User: A lone cysteine sits in a loop flanked by helices on my target, a YozE family protein from Geobacillus. How does this nanobody meet that site?

Target: MARSFYRYLLRFRHGCEEDPIVRFANGAYDDHSFPKGSADYEELSGYLEVHSDYLESMVLFDELWEQFLHEA

Starting nanobody: QVQLQESGGGLVQPGGSLRLSCAASGDISRFITMGWYRQSPGKQRELVATIIGPPGNPHVYSVKGRFTISRENAKNAWYLQMNSLKPEDTGVYYCHALSRDGQSSWGQGTQVTVSS

The predicted pose of the binder on its target:
Amino acid sequence: MARSFYRYLLRFRHGCEEDPIVRFANGAYDDHSFPKGSADYEELSGYLEVHSDYLESMVLFDELWEQFLHEA
Amino acid sequence: QVQLQESGGGLVQPGGSLRLSCAASGDISRFITMGWYRQSPGKQRELVATIIGPPGNPHVYSVKGRFTISRENAKNAWYLQMNSLKPEDTGVYYCHALSRDGQSSWGQGTQVTVSS
């Protein structure tokens, strides 16, 4: 089944709220403009650089992206 | 179920140092984050430091510059080096891990007391 980064990220919503990944997941969930269907790294990274009030750093996104790719 | 066990807590004078250890009962490659939280009397539990990412390319987030988190993958363990300790650092320190499937694991906690 095809997986999206958004659905991968949402698995972390119910962890410890201060965890940077959990905050990212909940922030993205609450962000109605998040590109939920995107599978394009450049599109997602470009969006998050502008809309990243819930993302601690772009390095966090890059790390999660790598882990998302490796779960195939 | 992977179990986490803290060690290294205790009583230390202001300005002293402690190194906390968290030992996991299984392979820590299953975790996406490994971290440390603390709870001081009358306060909510708060993040102290966390490591995110694979063994060869870790990313470190630390809330306090006096504290350094590190990981030893071969031992399935991670550590919190606490320097220049102050009375406000007194509390119960918990190790925490978030698995790749989104589940949290917590240790039982270790007491750190900074007092003269």

Model: Every structure and outcome here is a computed prediction, not a laboratory measurement. Numbering is sequential along each chain. The nanobody's Tyr37, His96 and Trp106 surround that cysteine, Cys16. CDR1 and CDR3 cover the target's Phe12 and Ile21, while CDR2 reaches its Pro20, Leu60 and Glu63.

User: How would the nanobody replacements D101Y and G102E, in CDR3, change engagement with the target?

Model: They weaken predicted engagement sharply. Asp101 grazes target Arg11, and Gly102 grazes Arg11 and Phe12. With both larger side chains, no reliable pose emerges, so neither can be singled out.

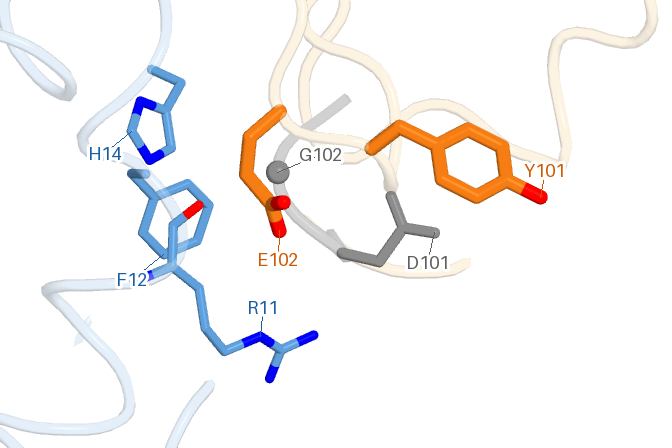
D101Y and G102E near target Arg11, Phe12 and His14, with old side chains gray, new ones orange and target residues blue. The close-ups each come from a single predicted structure, whose polar contacts are dashed; the text follows the consensus of the predictions, so the two can differ.

User: Quick question: does G53F in CDR2 improve binding?

Model: No, predicted binding is worse. Gly53 only brushes target Glu63, whereas phenylalanine lies against Ile21, Leu60, Glu63 and Leu64. That largely hydrophobic patch should suit a ring, so the contacts don't explain the loss.

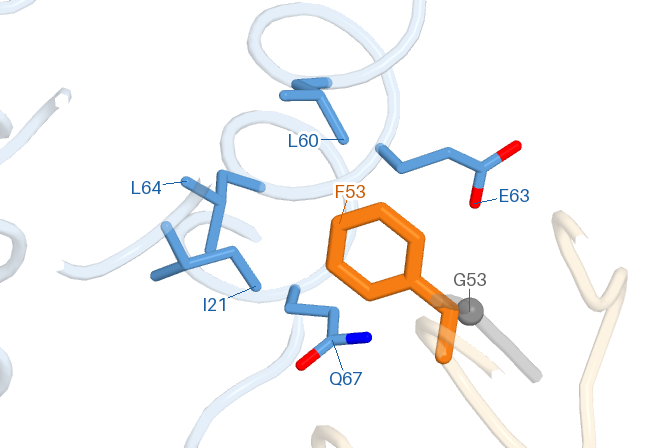
G53F with target Ile21, Leu60, Glu63 and Leu64.

User: Is binding preserved, improved or reduced following T33R in CDR1 and R100F in CDR3?

Model: Greatly reduced, as modelled. Thr33 hydrogen-bonds to target Asp19, while Arg100 bonds to Gln67 and, through its backbone, Arg11. The candidate has no dependable pose. Arginine could complement Asp19's charge but may be too long here.

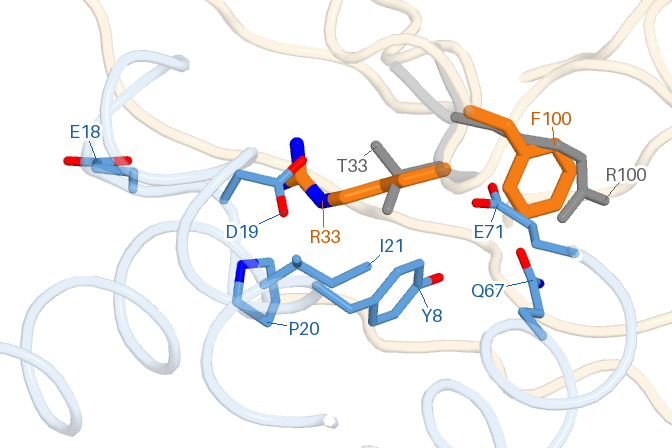
T33R and R100F overlaid on the earlier pose, near target Asp19, Ile21 and Gln67.

User: Claim: G102Q with S104A, both in CDR3, beats the incumbent. Agree or disagree?

Model: Disagree; it is predicted to bind far worse. Gly102 skims target Arg11 and Phe12, and Ser104 skims Gly15 and Cys16. The candidate finds no convincing placement, suggesting that light contact need not mean spare room.

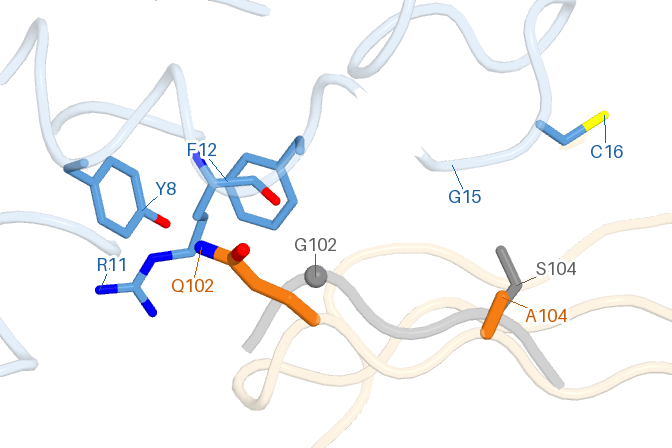
G102Q and S104A overlaid on the earlier pose, near target Arg11, Phe12, Gly15 and Cys16.

User: Is the R100Y, G102V candidate predicted to bind more strongly?

Model: No, it appears to bind much more weakly. Tyrosine replaces the arginine bonded to target Gln67, branched valine replaces the glycine beside Phe12, and the pose becomes uncertain. Either could be responsible.

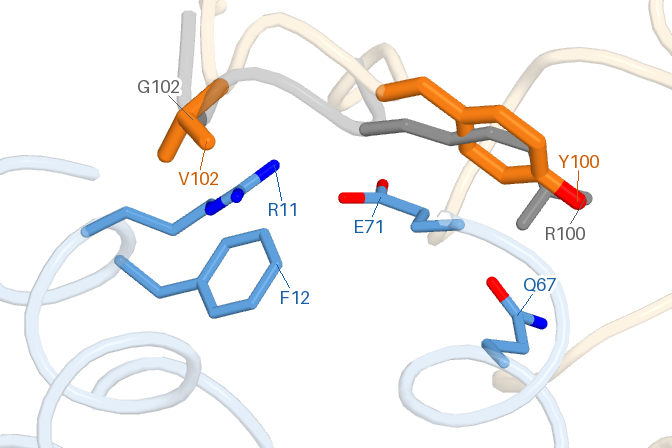
R100Y and G102V overlaid on the earlier pose, near target Arg11, Phe12 and Gln67.

User: How would T50L in CDR2 change engagement?

Model: It strengthens predicted engagement and becomes the incumbent. Both side chains rest on target Pro20, but leucine plausibly offers that ring more nonpolar surface. Framework Arg45 also gains a salt bridge to target Glu18, while the nanobody's Ile32 and Thr33 leave Ile21.

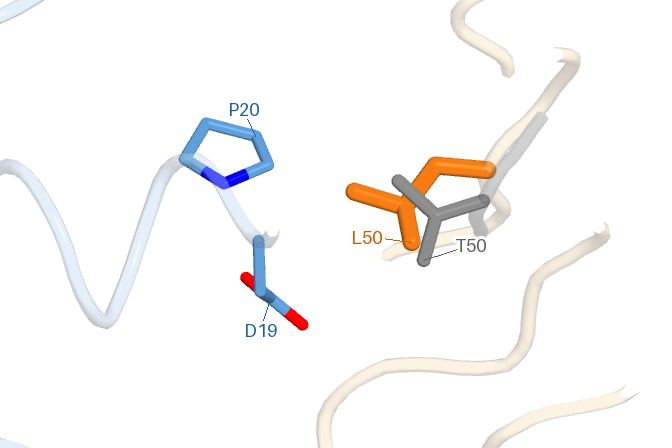
T50L beside target Asp19 and Pro20.

User: With Leu50 in place, does G53F make binding better?

Model: No, predicted binding stays about the same, so Gly53 remains. Glycine brushes target Glu63, and this time phenylalanine finds no stable contact. Smaller contacts shift elsewhere, and the salt bridge to target Glu18 disappears.

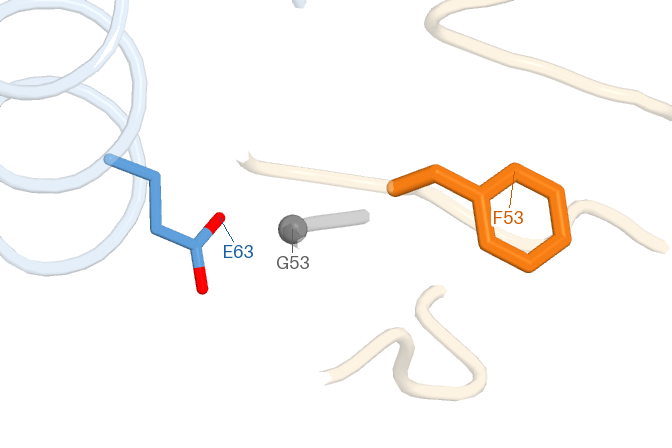
G53F near target Glu63.

User: Is binding preserved, improved or reduced following T33S and R100F?

Model: Reduced, by prediction. Serine keeps threonine's hydrogen bond to target Asp19. Phe100 retains the backbone bond to target Arg11 and leans on Gln67, while the nanobody's Ser104 loses a bond to Cys16's backbone. A ring may suit this polar edge poorly, though the replacements aren't separated.

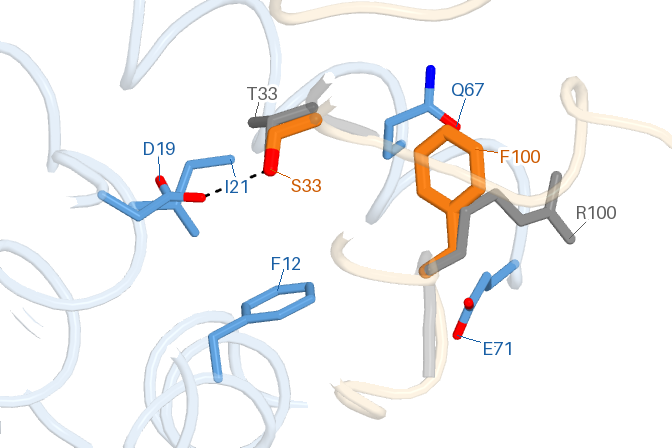
T33S and R100F with target Asp19, Ile21 and Gln67.

User: Claim: G102R alone beats the incumbent. Agree or disagree?

Model: Disagree; predicted binding is far worse. Gly102 lies lightly against target Arg11, Phe12 and Gly15, and arginine leaves no credible pose. Every candidate replacing this glycine so far does likewise, whatever the charge, suggesting the loop needs its small size or backbone freedom.

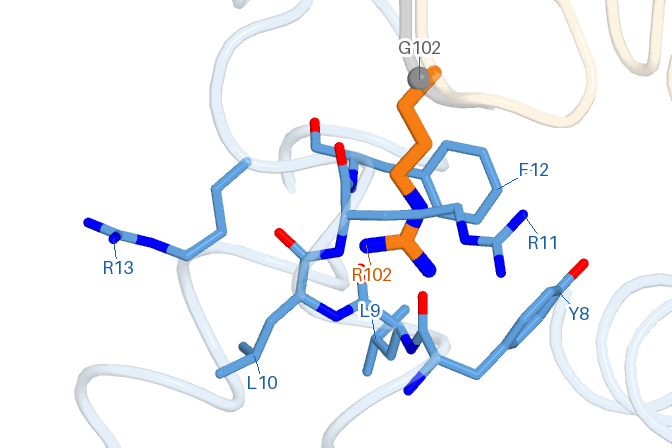
G102R overlaid on the earlier pose, near target Arg11, Phe12 and Arg13.

User: Is the T33S, G53F candidate predicted to bind more strongly?

Model: Yes, it appears to, and both replacements join Leu50 in the incumbent. Ser33 keeps the bond to target Asp19. Where glycine only brushed Glu63, Phe53 now nestles against target Ile21, Leu60, Glu63 and Leu64. G53F without Ser33 brings no gain, so removing threonine's methyl may help the surfaces settle together.

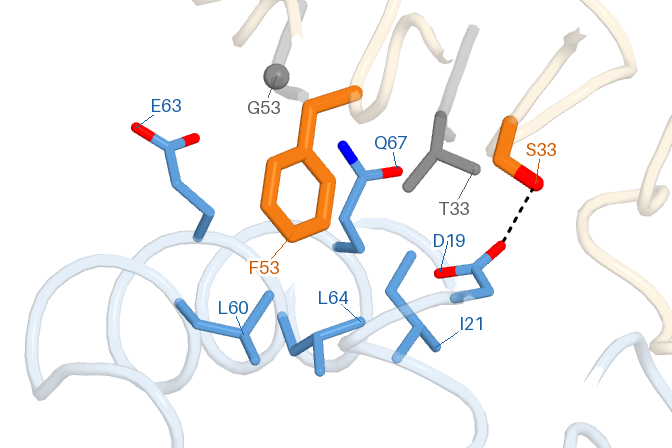
T33S and G53F with target Asp19, Ile21, Leu60, Glu63 and Leu64.

User: How would reverting with L50T change engagement?

Model: It weakens predicted engagement greatly. Leucine covers target Asp19 and Pro20, but threonine reaches only Pro20. The nanobody's Phe53 also loses Ile21, Leu60 and Glu63, so Leu50 probably helps seat the ring in this design.

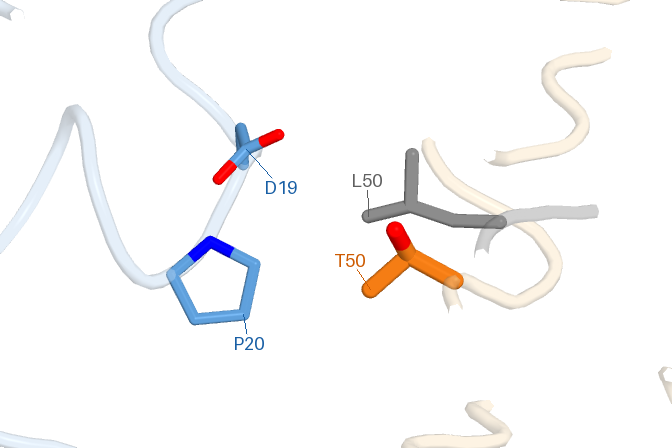
L50T beside target Asp19 and Pro20.

User: Do S33M in CDR1 and S104G in CDR3 improve binding?

Model: No, computed binding is far worse, without a trustworthy pose. Methionine lacks the hydroxyl that bonds to target Asp19, and glycine removes a side chain skimming His14 and Gly15. The result fits a need for a small polar residue at 33 without proving it.

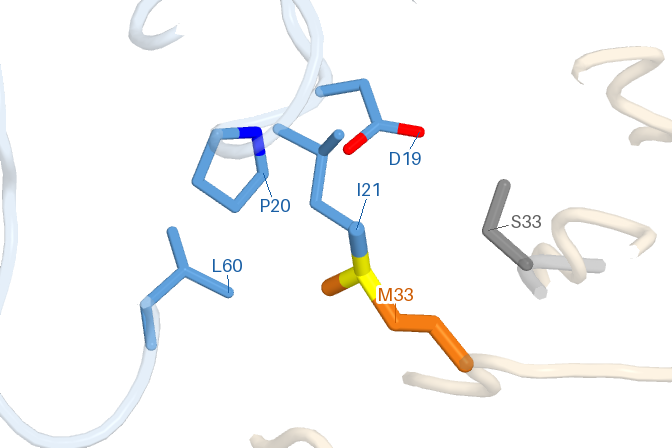
S33M near target Asp19, Pro20 and Ile21.

User: Is binding preserved, improved or reduced following I32L in CDR1 and D101S in CDR3?

Model: Reduced, in the prediction. Leucine keeps isoleucine's contacts with target Phe12 and Ile21 and adds Leu64, while serine, like aspartate, only grazes Arg11. The contacts don't account for the drop; altered branching or the lost negative charge might.

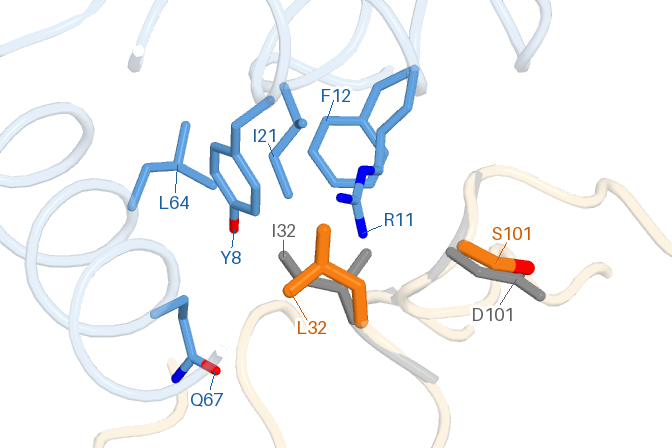
I32L and D101S with target Arg11, Phe12, Ile21 and Leu64.

User: Claim: R100T with D101E beats the incumbent. Agree or disagree?

Model: Disagree; it is predicted to be about equal and isn't kept. Thr100 gives up the bond to target Gln67 but holds the backbone bond to Arg11. Glu101 preserves aspartate's charge and light touch on Arg11. The arginine side chain at 100 looks dispensable.

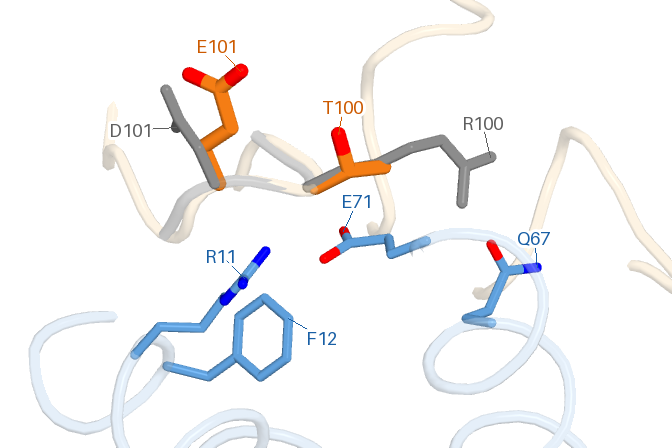
R100T and D101E with target Arg11, Phe12 and Gln67.

User: Is the F53S, R100G candidate predicted to bind more strongly?

Model: No, it appears weaker. Ser53 abandons the ring's patch around target Leu60 and Leu64 and merely brushes Gln67. Gly100 keeps the backbone bond to target Arg11 but loses Gln67. Since threonine is tolerated without that bond, the missing ring is the likelier cause.

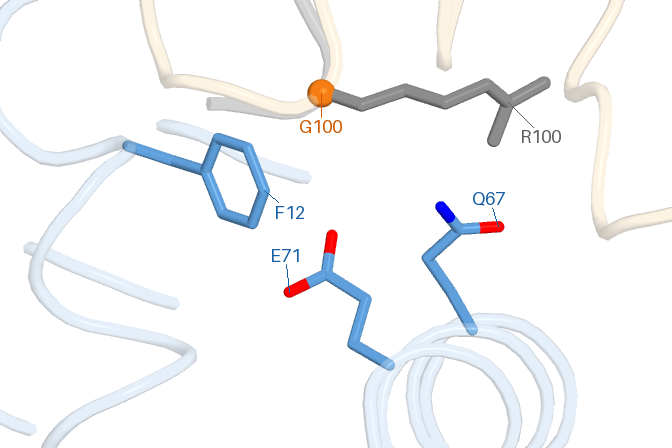
R100G near target Phe12, Gln67 and Glu71.

User: How would F53I in CDR2 and L98I in CDR3 change engagement?

Model: They weaken predicted engagement severely. Ile53 makes no lasting contact with the patch phenylalanine covers. Ile98 still meets target Phe12, as leucine does, but the nanobody's His96 loses Cys16. Shape seems to matter beyond hydrophobicity, though either replacement could be at fault.

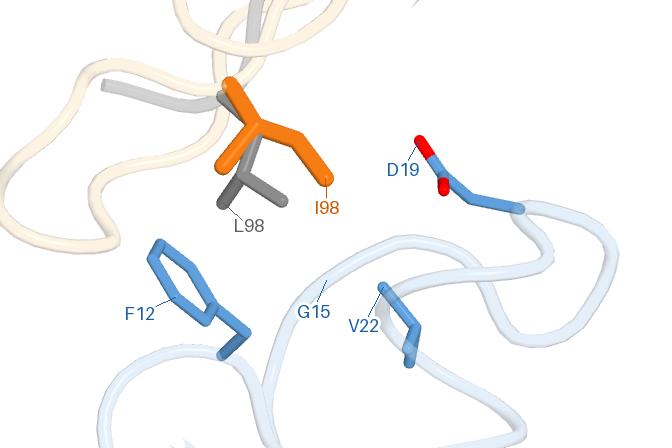
L98I near target Phe12, Gly15, Asp19 and Val22.

User: Do I52T in CDR2 and R100Q improve binding?

Model: No, expected binding stays about the same, and the incumbent stands. Threonine, branched like isoleucine, still touches target Ile21. Gln100 loses the bond to target Gln67 but retains the backbone bond to Arg11.

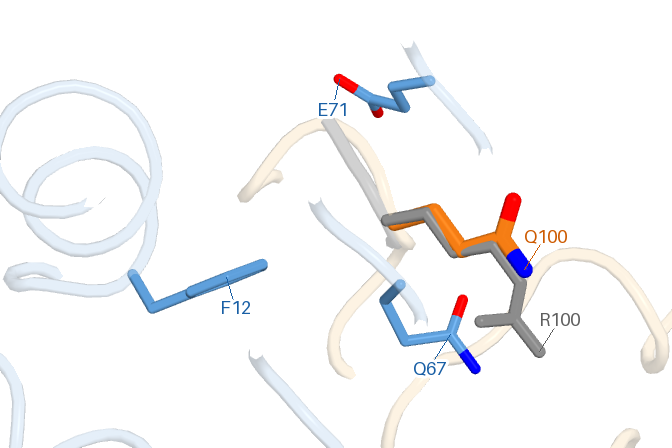
R100Q near target Phe12, Gln67 and Glu71.

User: Which design is best overall?

Model: The one carrying T33S, T50L and G53F. It has a confidently modelled interface and is predicted to bind far better than the starting nanobody.

Final nanobody: QVQLQESGGGLVQPGGSLRLSCAASGDISRFISMGWYRQSPGKQRELVALIIFPPGNPHVYSVKGRFTISRENAKNAWYLQMNSLKPEDTGVYYCHALSRDGQSSWGQGTQVTVSS

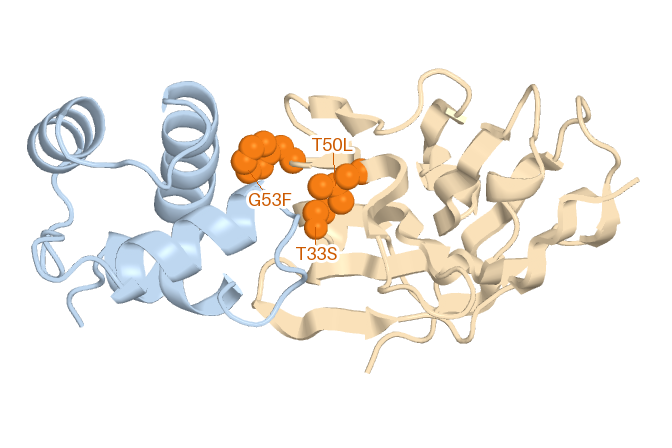
The final complex, target pale blue and nanobody pale orange, with side chains that differ from the start as orange spheres.

User: What does this target want from a binder?

Model: The predictions favor three features together: leucine at 50 over target Asp19 and Pro20, phenylalanine at 53 against Ile21, Leu60, Glu63 and Leu64, and a small serine at 33 bonded to Asp19. The ring helps only when both partners are present.

Around them, the nanobody's Ile32 and Leu98 cover target Phe12, and its Tyr37, His96 and Trp106 enclose Cys16, although none is varied alone. Its Leu47 and Arg100 make backbone bonds to target Glu18 and Arg11. Position 100 accepts polar threonine or glutamine, and 52 accepts threonine.

The clearest things to avoid are replacing Gly102 and returning position 50 to threonine. On weaker evidence from paired replacements, the predictions also disfavor long side chains at 33, aromatic rings at 100, and giving up Phe53, Ser104 or the acidic residue at 101.